Engineer: The target is a phosphoesterase from a Clostridiales bacterium.

Target sequence: MKIAVVSDIHGSLVAARAVLNLAETLGAEKLLLLGDLYYHGARNPLPEGYDPRGVAELLNKNADKIIAVRGNCDSDVDQTVSAFEMVKEAVLFLGGKVIHASHGDKYDVDHLPKGRADVVLYGHFHTGFIKERNGVIVCNPGSPSLPKEGTAKSFILLDESAVRLYDLTGALLAERAL

Starting minibinder: SLNRAEKFKSIAKMGKVMYESQDEDFIELFDKLFELWMTDAPDEEFDKVFNKADKLMKEIEAR

Predicted complex (target, then binder):
């Protein structure tokens, strides 16, 4: 099973289309969303192609493939218009590994969740990376629309063999074997 | 709607003004406007909030 991990779209329809098309080309079967889907947020500039209703429409067409985590910019209205549940945290099992996903407003590389997790995924910071802390692979898909800290527009492709960070041209930025 | 579609383009400008000004009253109005936009609220309700936000945006731009 191949899972595209995408976070912090912030209402960019151009970015949402680009990342979903690329993920499909790379063989993704499921989509894991780490929050901040529609609203750009008062502390962020407006992303290219800002069309939050268009993003909701696009994601809703794919609702059966989606697991979604609620971010700090995702309101109750955002949940209401979504055809998928936004949960506080998600736990997935892939190839004998335990994968923990959250938005990143509570857990991060310095504040890992309790219990077993082989991979910890979070967004929020708009910086794509793959790191390791105390034997746990800690990853952020970055943002396909509003990257920060000079990082590329990015997302993660996750399967049983590895976590892979890609930019939106399809270039592999980082990889870690599971 | 044609009129709502034109107002949608103005919402993008409002988002920019919100980010640049960090005006708390405008952020509150924009948050409400965003919710009405996302739920495709009736034109009467949407226009009421839109007109308030547009007026405040113009006041902010005149500062």
């Amino acid at each position: 099973m191949k899972i595209a991990v995408v976070s912090d779209i912030h209402g960019s329809l151009v970015a949402a289309r680009a990342v979903l098309n690329l993920a499909e080309t790379l063989g993704a079967e499921k989509l894991l969303l780490l929050g901040d889907l529609y609203y750009h947020g008062a502390r962020n500039p407006l992303p290219e192609g800002y069309d939050p209703r268009g993003v909701a429409e696009l994601l809703n067409k794919n609702a059966d493939k989606i697991i979604a985590v609620r971010g700090n910019c995702d309101s109750d209205v955002d949940q209401t218009v979504s055809a998928f549940e936004m949960v506080k945290e998600a736990v997935l099992f892939l190839g004998g590994k335990v994968i923990h996903a959250s938005h990143g407003d509570k857990y991060d590389v310095d504040h890992l969740p309790k219990g077993r997790a082989d991979v910890v995924l979070y967004g929020h910071f708009h910086t794509g990376f793959i790191k390791e802390r105390n034997g746990v692979i800690v990853c952020n898909p970055g943002s396909p629309s509003l990257p920060k800290e000079g990082t590329a527009k990015s997302f993660i492709l996750l399967d049983e063999s590895a976590v892979r960070l890609y930019d939106l041209t399809g270039a592999l930025l980082a990889e870690r074997a599971l | 709607s044609l009129n709502r579609a034109e107002k949608f383009k103005s919402i993008a400008k409002m988002g920019k003004v919100m980010y640049e000004s960090q005006d708390e009253d405008f952020i509150e109005l924009f948050d409400k406007l965003f919710e009405l936009w996302m739920t495709d609220a009736p034109d009467e309700e949407f226009d009421k909030v839109f007109n308030k936000a547009d007026k405040l945006m113009k006041e902010i731009e005149a500062r």

Analyst: Every structure and binding effect here is computed, not measured.

Engineer: The first candidate combines F30L and M38Q in the binder's second helix. F30 rests against target Y39 and H40, and M38 against target Y38, P52 and R53. Beneficial, detrimental or neutral?

Analyst: Strongly detrimental, as predicted. No reliable binding arrangement emerges. Losing nonpolar contact may be responsible, but neither mutation can be blamed alone.

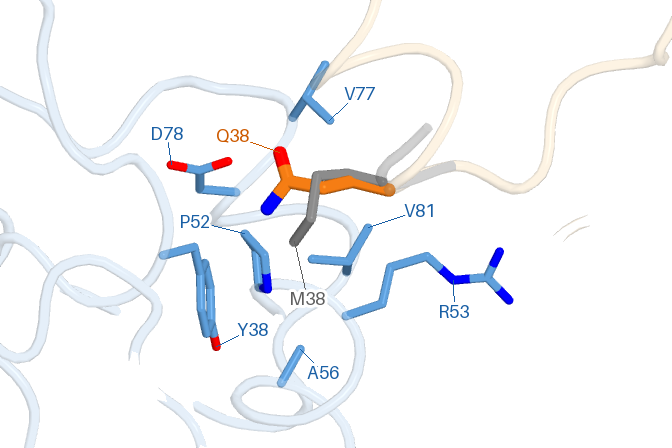
M38Q laid onto the earlier design's pose near target Y38, P52 and R53, with the old side chain gray, the new one orange and target residues blue. These views use one predicted model apiece and draw its polar contacts as dashes; the text goes by what most predictions agree on, which may be fewer bonds.

Engineer: In the first helix, G15 only grazes target H40 and L46. How does G15S compare with the parent sequence?

Analyst: Predicted affinity matches it closely. Serine hydrogen-bonds to H40 and meets L46, but binder M18 loses contact with H40, so the changes may cancel.

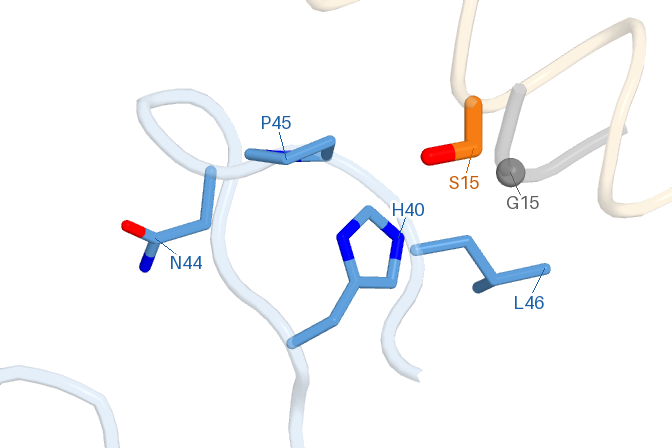
G15S with target H40 and L46.

Engineer: Binder Y19, in the first helix, lies along the target loop of R43, N44 and P45, and M38 still meets target Y38, P52 and R53. Does Y19W with M38W gain or lose affinity?

Analyst: It loses predicted affinity. The binder settles elsewhere, with W19 near target H100 and P113, and W38 near target M1 and F93. The bulky rings may not fit the original site.

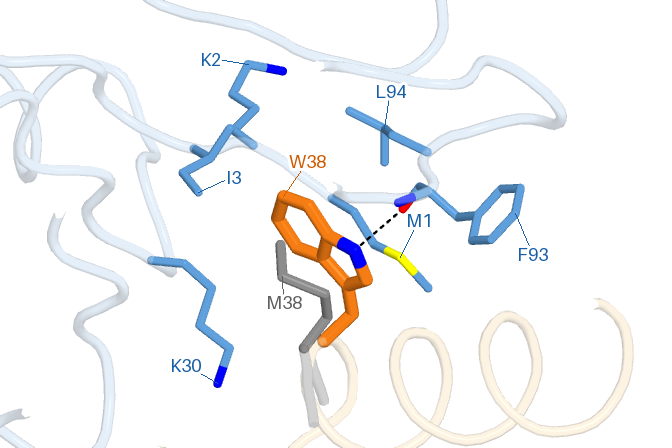
M38W near target M1, K2 and F93, with the old binder laid onto the new pose.

Engineer: I only have budget for improvements. Does Y19W qualify alongside E35K, which replaces a second-helix contact with target V77?

Analyst: It doesn't; predicted binding falls. W19 again lands near target H100 and P113, and K35 finds no lasting partner. Both displaced candidates share Y19W, making it the suspect, though it is never tested alone.

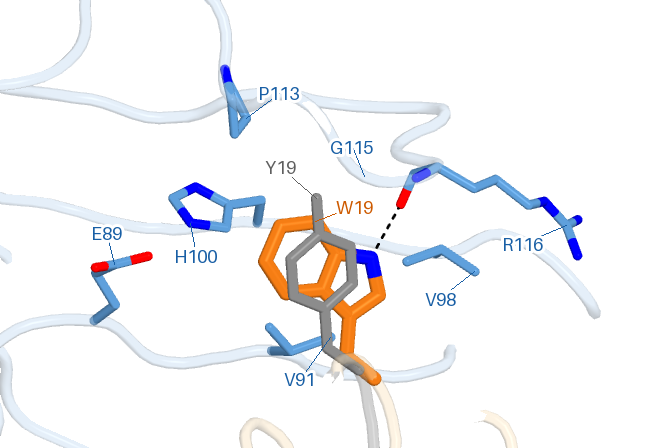
Y19W near target H100, P113 and R116, with the old binder laid onto the new pose.

Engineer: Where does Y19H stand, at that same contact with target R43, N44 and P45?

Analyst: Far ahead in predicted binding, and it joins the parent sequence. Histidine keeps those contacts and adds hydrogen bonds to the backbone of target A42 and N44. Its compact ring probably puts nitrogens where the loop can reach them.

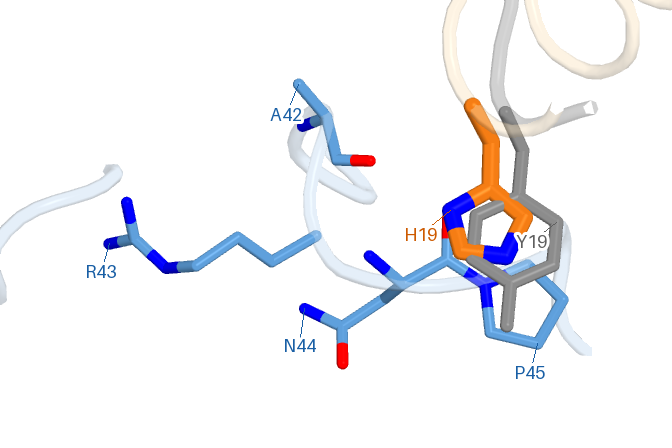
Y19H with target A42, R43, N44 and P45.

Engineer: Binder F34, in the second helix, sits against target Y38, Y39 and P52, while loop residue D40 forms a salt bridge with target R53. What label fits F34Y with D40N?

Analyst: Detrimental, by prediction. Y34 adds hydrogen bonds to target D78 and the Y39 backbone, but N40 holds R53 by a hydrogen bond only. Losing the charge pair or burying a hydroxyl could explain the drop.

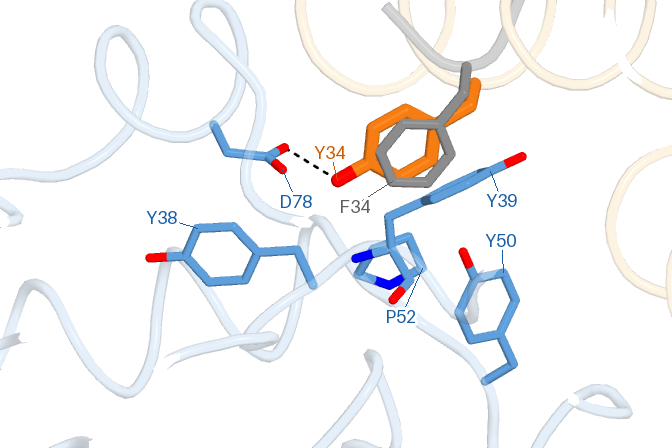
F34Y with target Y38, Y39, P52 and D78.

Engineer: D31, also in the second helix, touches and hydrogen-bonds to target Y39. How does D31E compare?

Analyst: Its predicted affinity falls short. Glutamate keeps both interactions, but binder G15 loses its backbone hydrogen bond to target H40, and H19 loses its bond to target A42. The longer side chain may nudge the binder out of place.

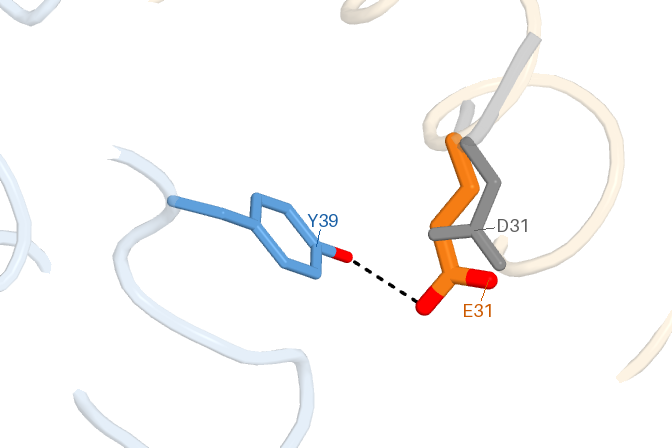
D31E with target Y39.

Engineer: Binder H19 lines the target loop and bonds to the backbone of A42 and N44. Does H19F gain or lose affinity?

Analyst: It is predicted to lose. Phenylalanine still meets target R43, N44 and P45 but cannot make those hydrogen bonds, which suggests they underlie histidine's advantage.

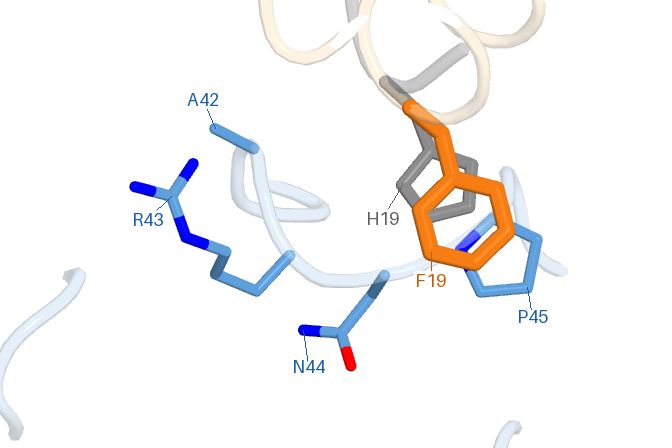
H19F with target A42, R43, N44 and P45.

Engineer: Binder T39, at the end of the second helix, only brushes target V77 and V81. Does T39I qualify as an improvement?

Analyst: It does; predicted binding rises, and we keep it. Isoleucine settles against V77, where a larger, wholly nonpolar side chain probably suits the valine better.

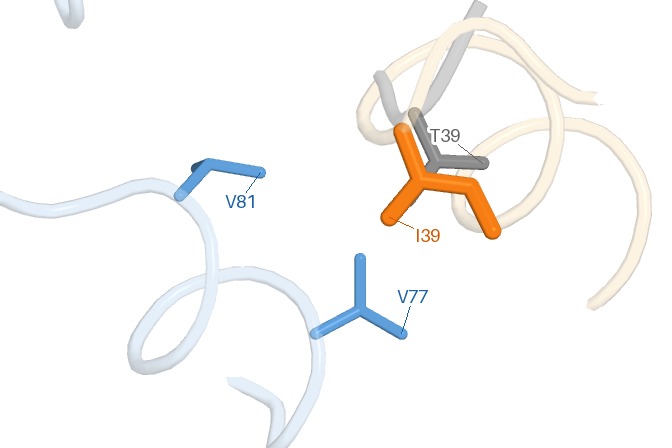
T39I with target V77 and V81.

Engineer: Binder loop residue Q22 hydrogen-bonds to the backbone of target A42, and E35 touches target V77. Where does Q22R with E35I stand?

Analyst: Far behind in the predictions. I35 still reaches V77, but R22 gives up the hydrogen bond and lies against target R43. The lost bond and neighboring positive charges are plausible causes, though the mutations aren't separated.

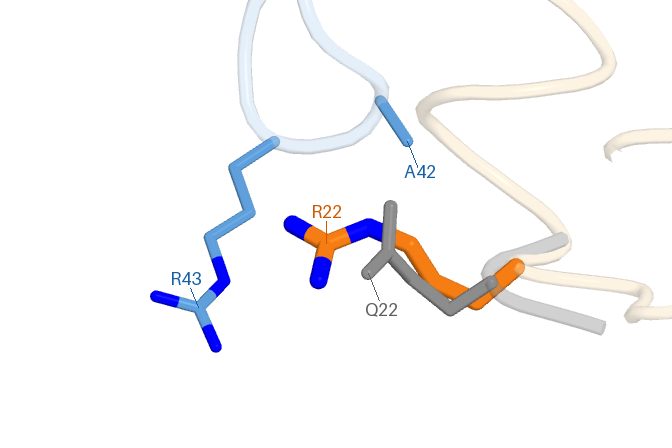
Q22R with target A42 and R43.

Engineer: Which label fits E35G alone, removing the side chain that meets target V77?

Analyst: Neutral, as modelled. Glycine hardly reaches V77, while binder M38 picks up target V81. The glutamate seems to contribute little.

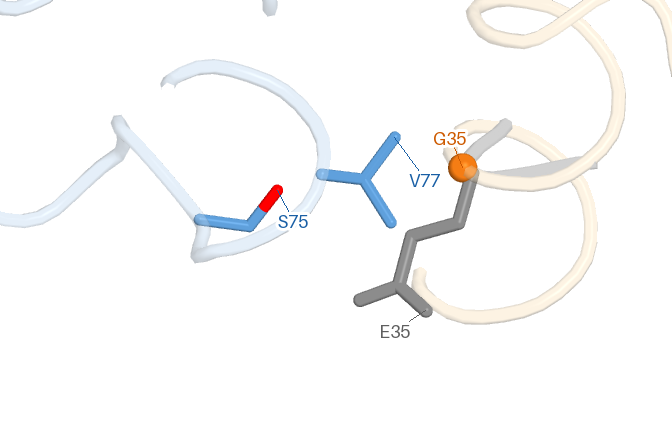
E35G with target S75 and V77.

Engineer: First-helix K16 touches target L46. Second-helix W37 lies against target R53 and bonds to it through its own backbone. How does K16R with W37F compare?

Analyst: It closely matches the parent sequence in predicted affinity. Both replacements keep those contacts, as one might expect from such similar chemistry.

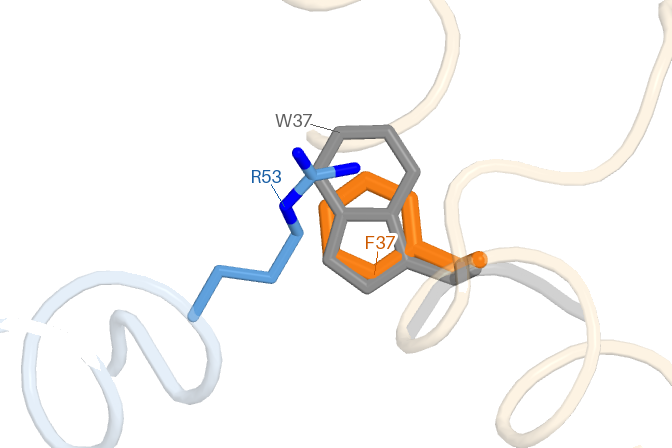
W37F with target R53.

Engineer: First-helix R4 sits near target R53, a like charge, and F30 rests against target Y39 and H40. Does R4M with F30V gain or lose?

Analyst: It gains predicted affinity, and both mutations carry forward. M4 lies against R53, while V30 only skims Y39 and binder M18 gains target H40 and G41. Relieved repulsion or extra room for M18 could explain it. Since the pair succeeds, position 30 evidently need not be aromatic here.

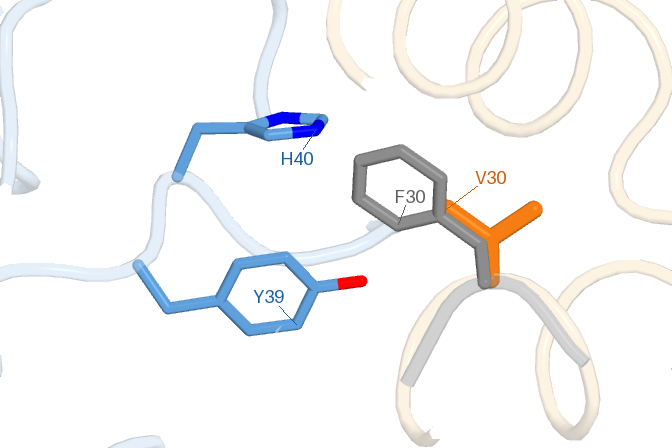
F30V with target Y39 and H40.

Engineer: Binder W37 now touches target P52 and R53. Does W37F alone earn a place?

Analyst: It doesn't; predicted binding is flat. F37 drops P52 but keeps R53 and bonds to it through the backbone. The smaller ring seems sufficient.

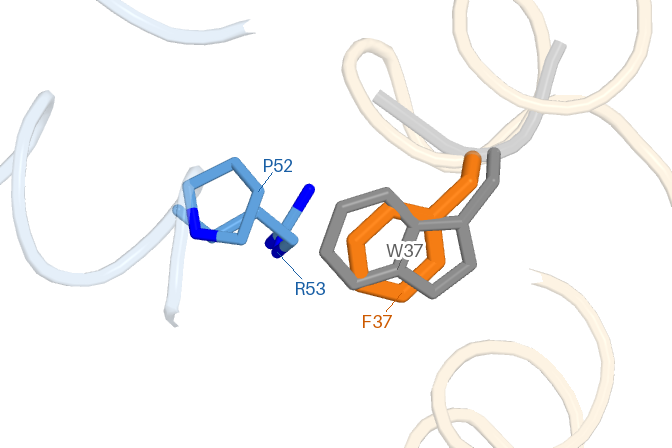
W37F with target P52 and R53.

Engineer: Binder H19 still bonds to the backbone of target A42 and N44. Where does H19R stand?

Analyst: Behind, by prediction. Arginine lies along target R43, N44 and P45 without either bond, and binder M18 loses target Y39, H40 and G41. Being able to donate hydrogen bonds seems insufficient without histidine's geometry.

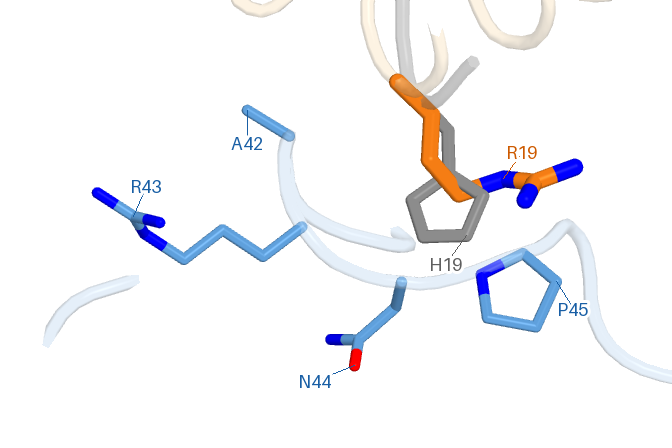
H19R with target A42, R43, N44 and P45.

Engineer: Binder D31 touches target Y39 and bonds to it through both side chain and backbone. Is D31N beneficial, detrimental or neutral?

Analyst: The prediction is neutral. Asparagine preserves all of that. Taken with D31E, this suggests length matters more than charge here.

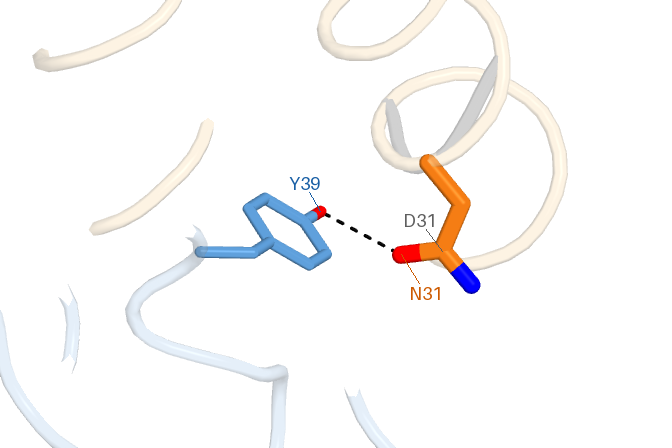
D31N with target Y39.

Engineer: Binder F34 remains against target Y38, Y39 and P52. How does F34W compare?

Analyst: It falls short in predicted affinity. Tryptophan keeps Y39 and reaches target Y50 but leaves Y38 and P52, while binder M18 loses Y39 and H40. The larger ring probably fits this hollow poorly.

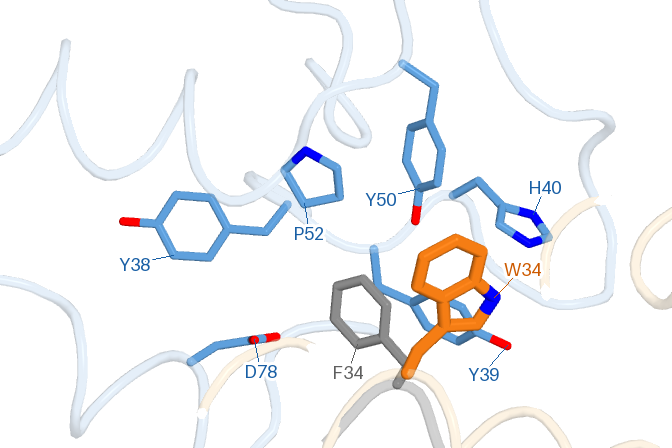
F34W with target Y38, Y39, Y50 and P52.

Engineer: Which design is best overall?

Analyst: The one carrying R4M, Y19H, F30V and T39I. It is predicted to bind far better than the start, with a confidently modelled interface.

Final sequence: SLNMAEKFKSIAKMGKVMHESQDEDFIELVDKLFELWMIDAPDEEFDKVFNKADKLMKEIEAR

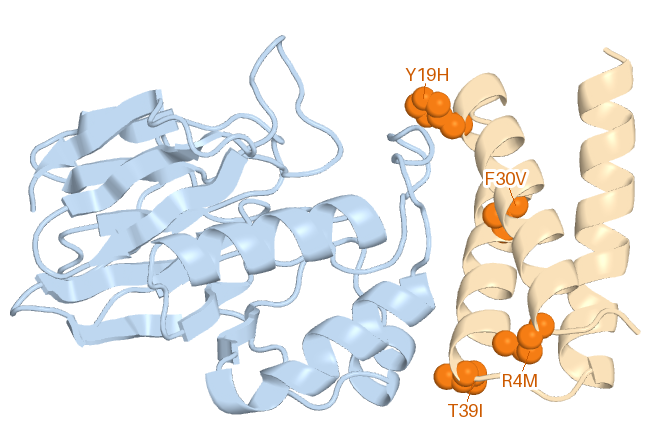
The final complex, with the target pale blue, the binder pale orange and side chains that differ from the start as orange spheres.

Engineer: What does this target want from a binder?

Analyst: The predictions favor histidine at binder position 19, bonding to the backbone of target A42 and N44, with binder M18 and Q22 holding the same loop. They favor a short hydrogen-bonding side chain at 31 for target Y39, phenylalanine at 34 against target Y38, Y39 and P52, and a nonpolar residue such as isoleucine at 39 for target V77. Methionine at 4, beside target R53, and valine at 30 are favored as a pair. Binder positions 15, 16, 35 and 37 tolerate some change.

They disfavor phenylalanine or arginine at 19, glutamate at 31 and tryptophan at 34. On evidence from paired mutations only, they also caution against tryptophan at 19, arginine at 22, replacing binder M38 and giving up the D40 salt bridge to target R53.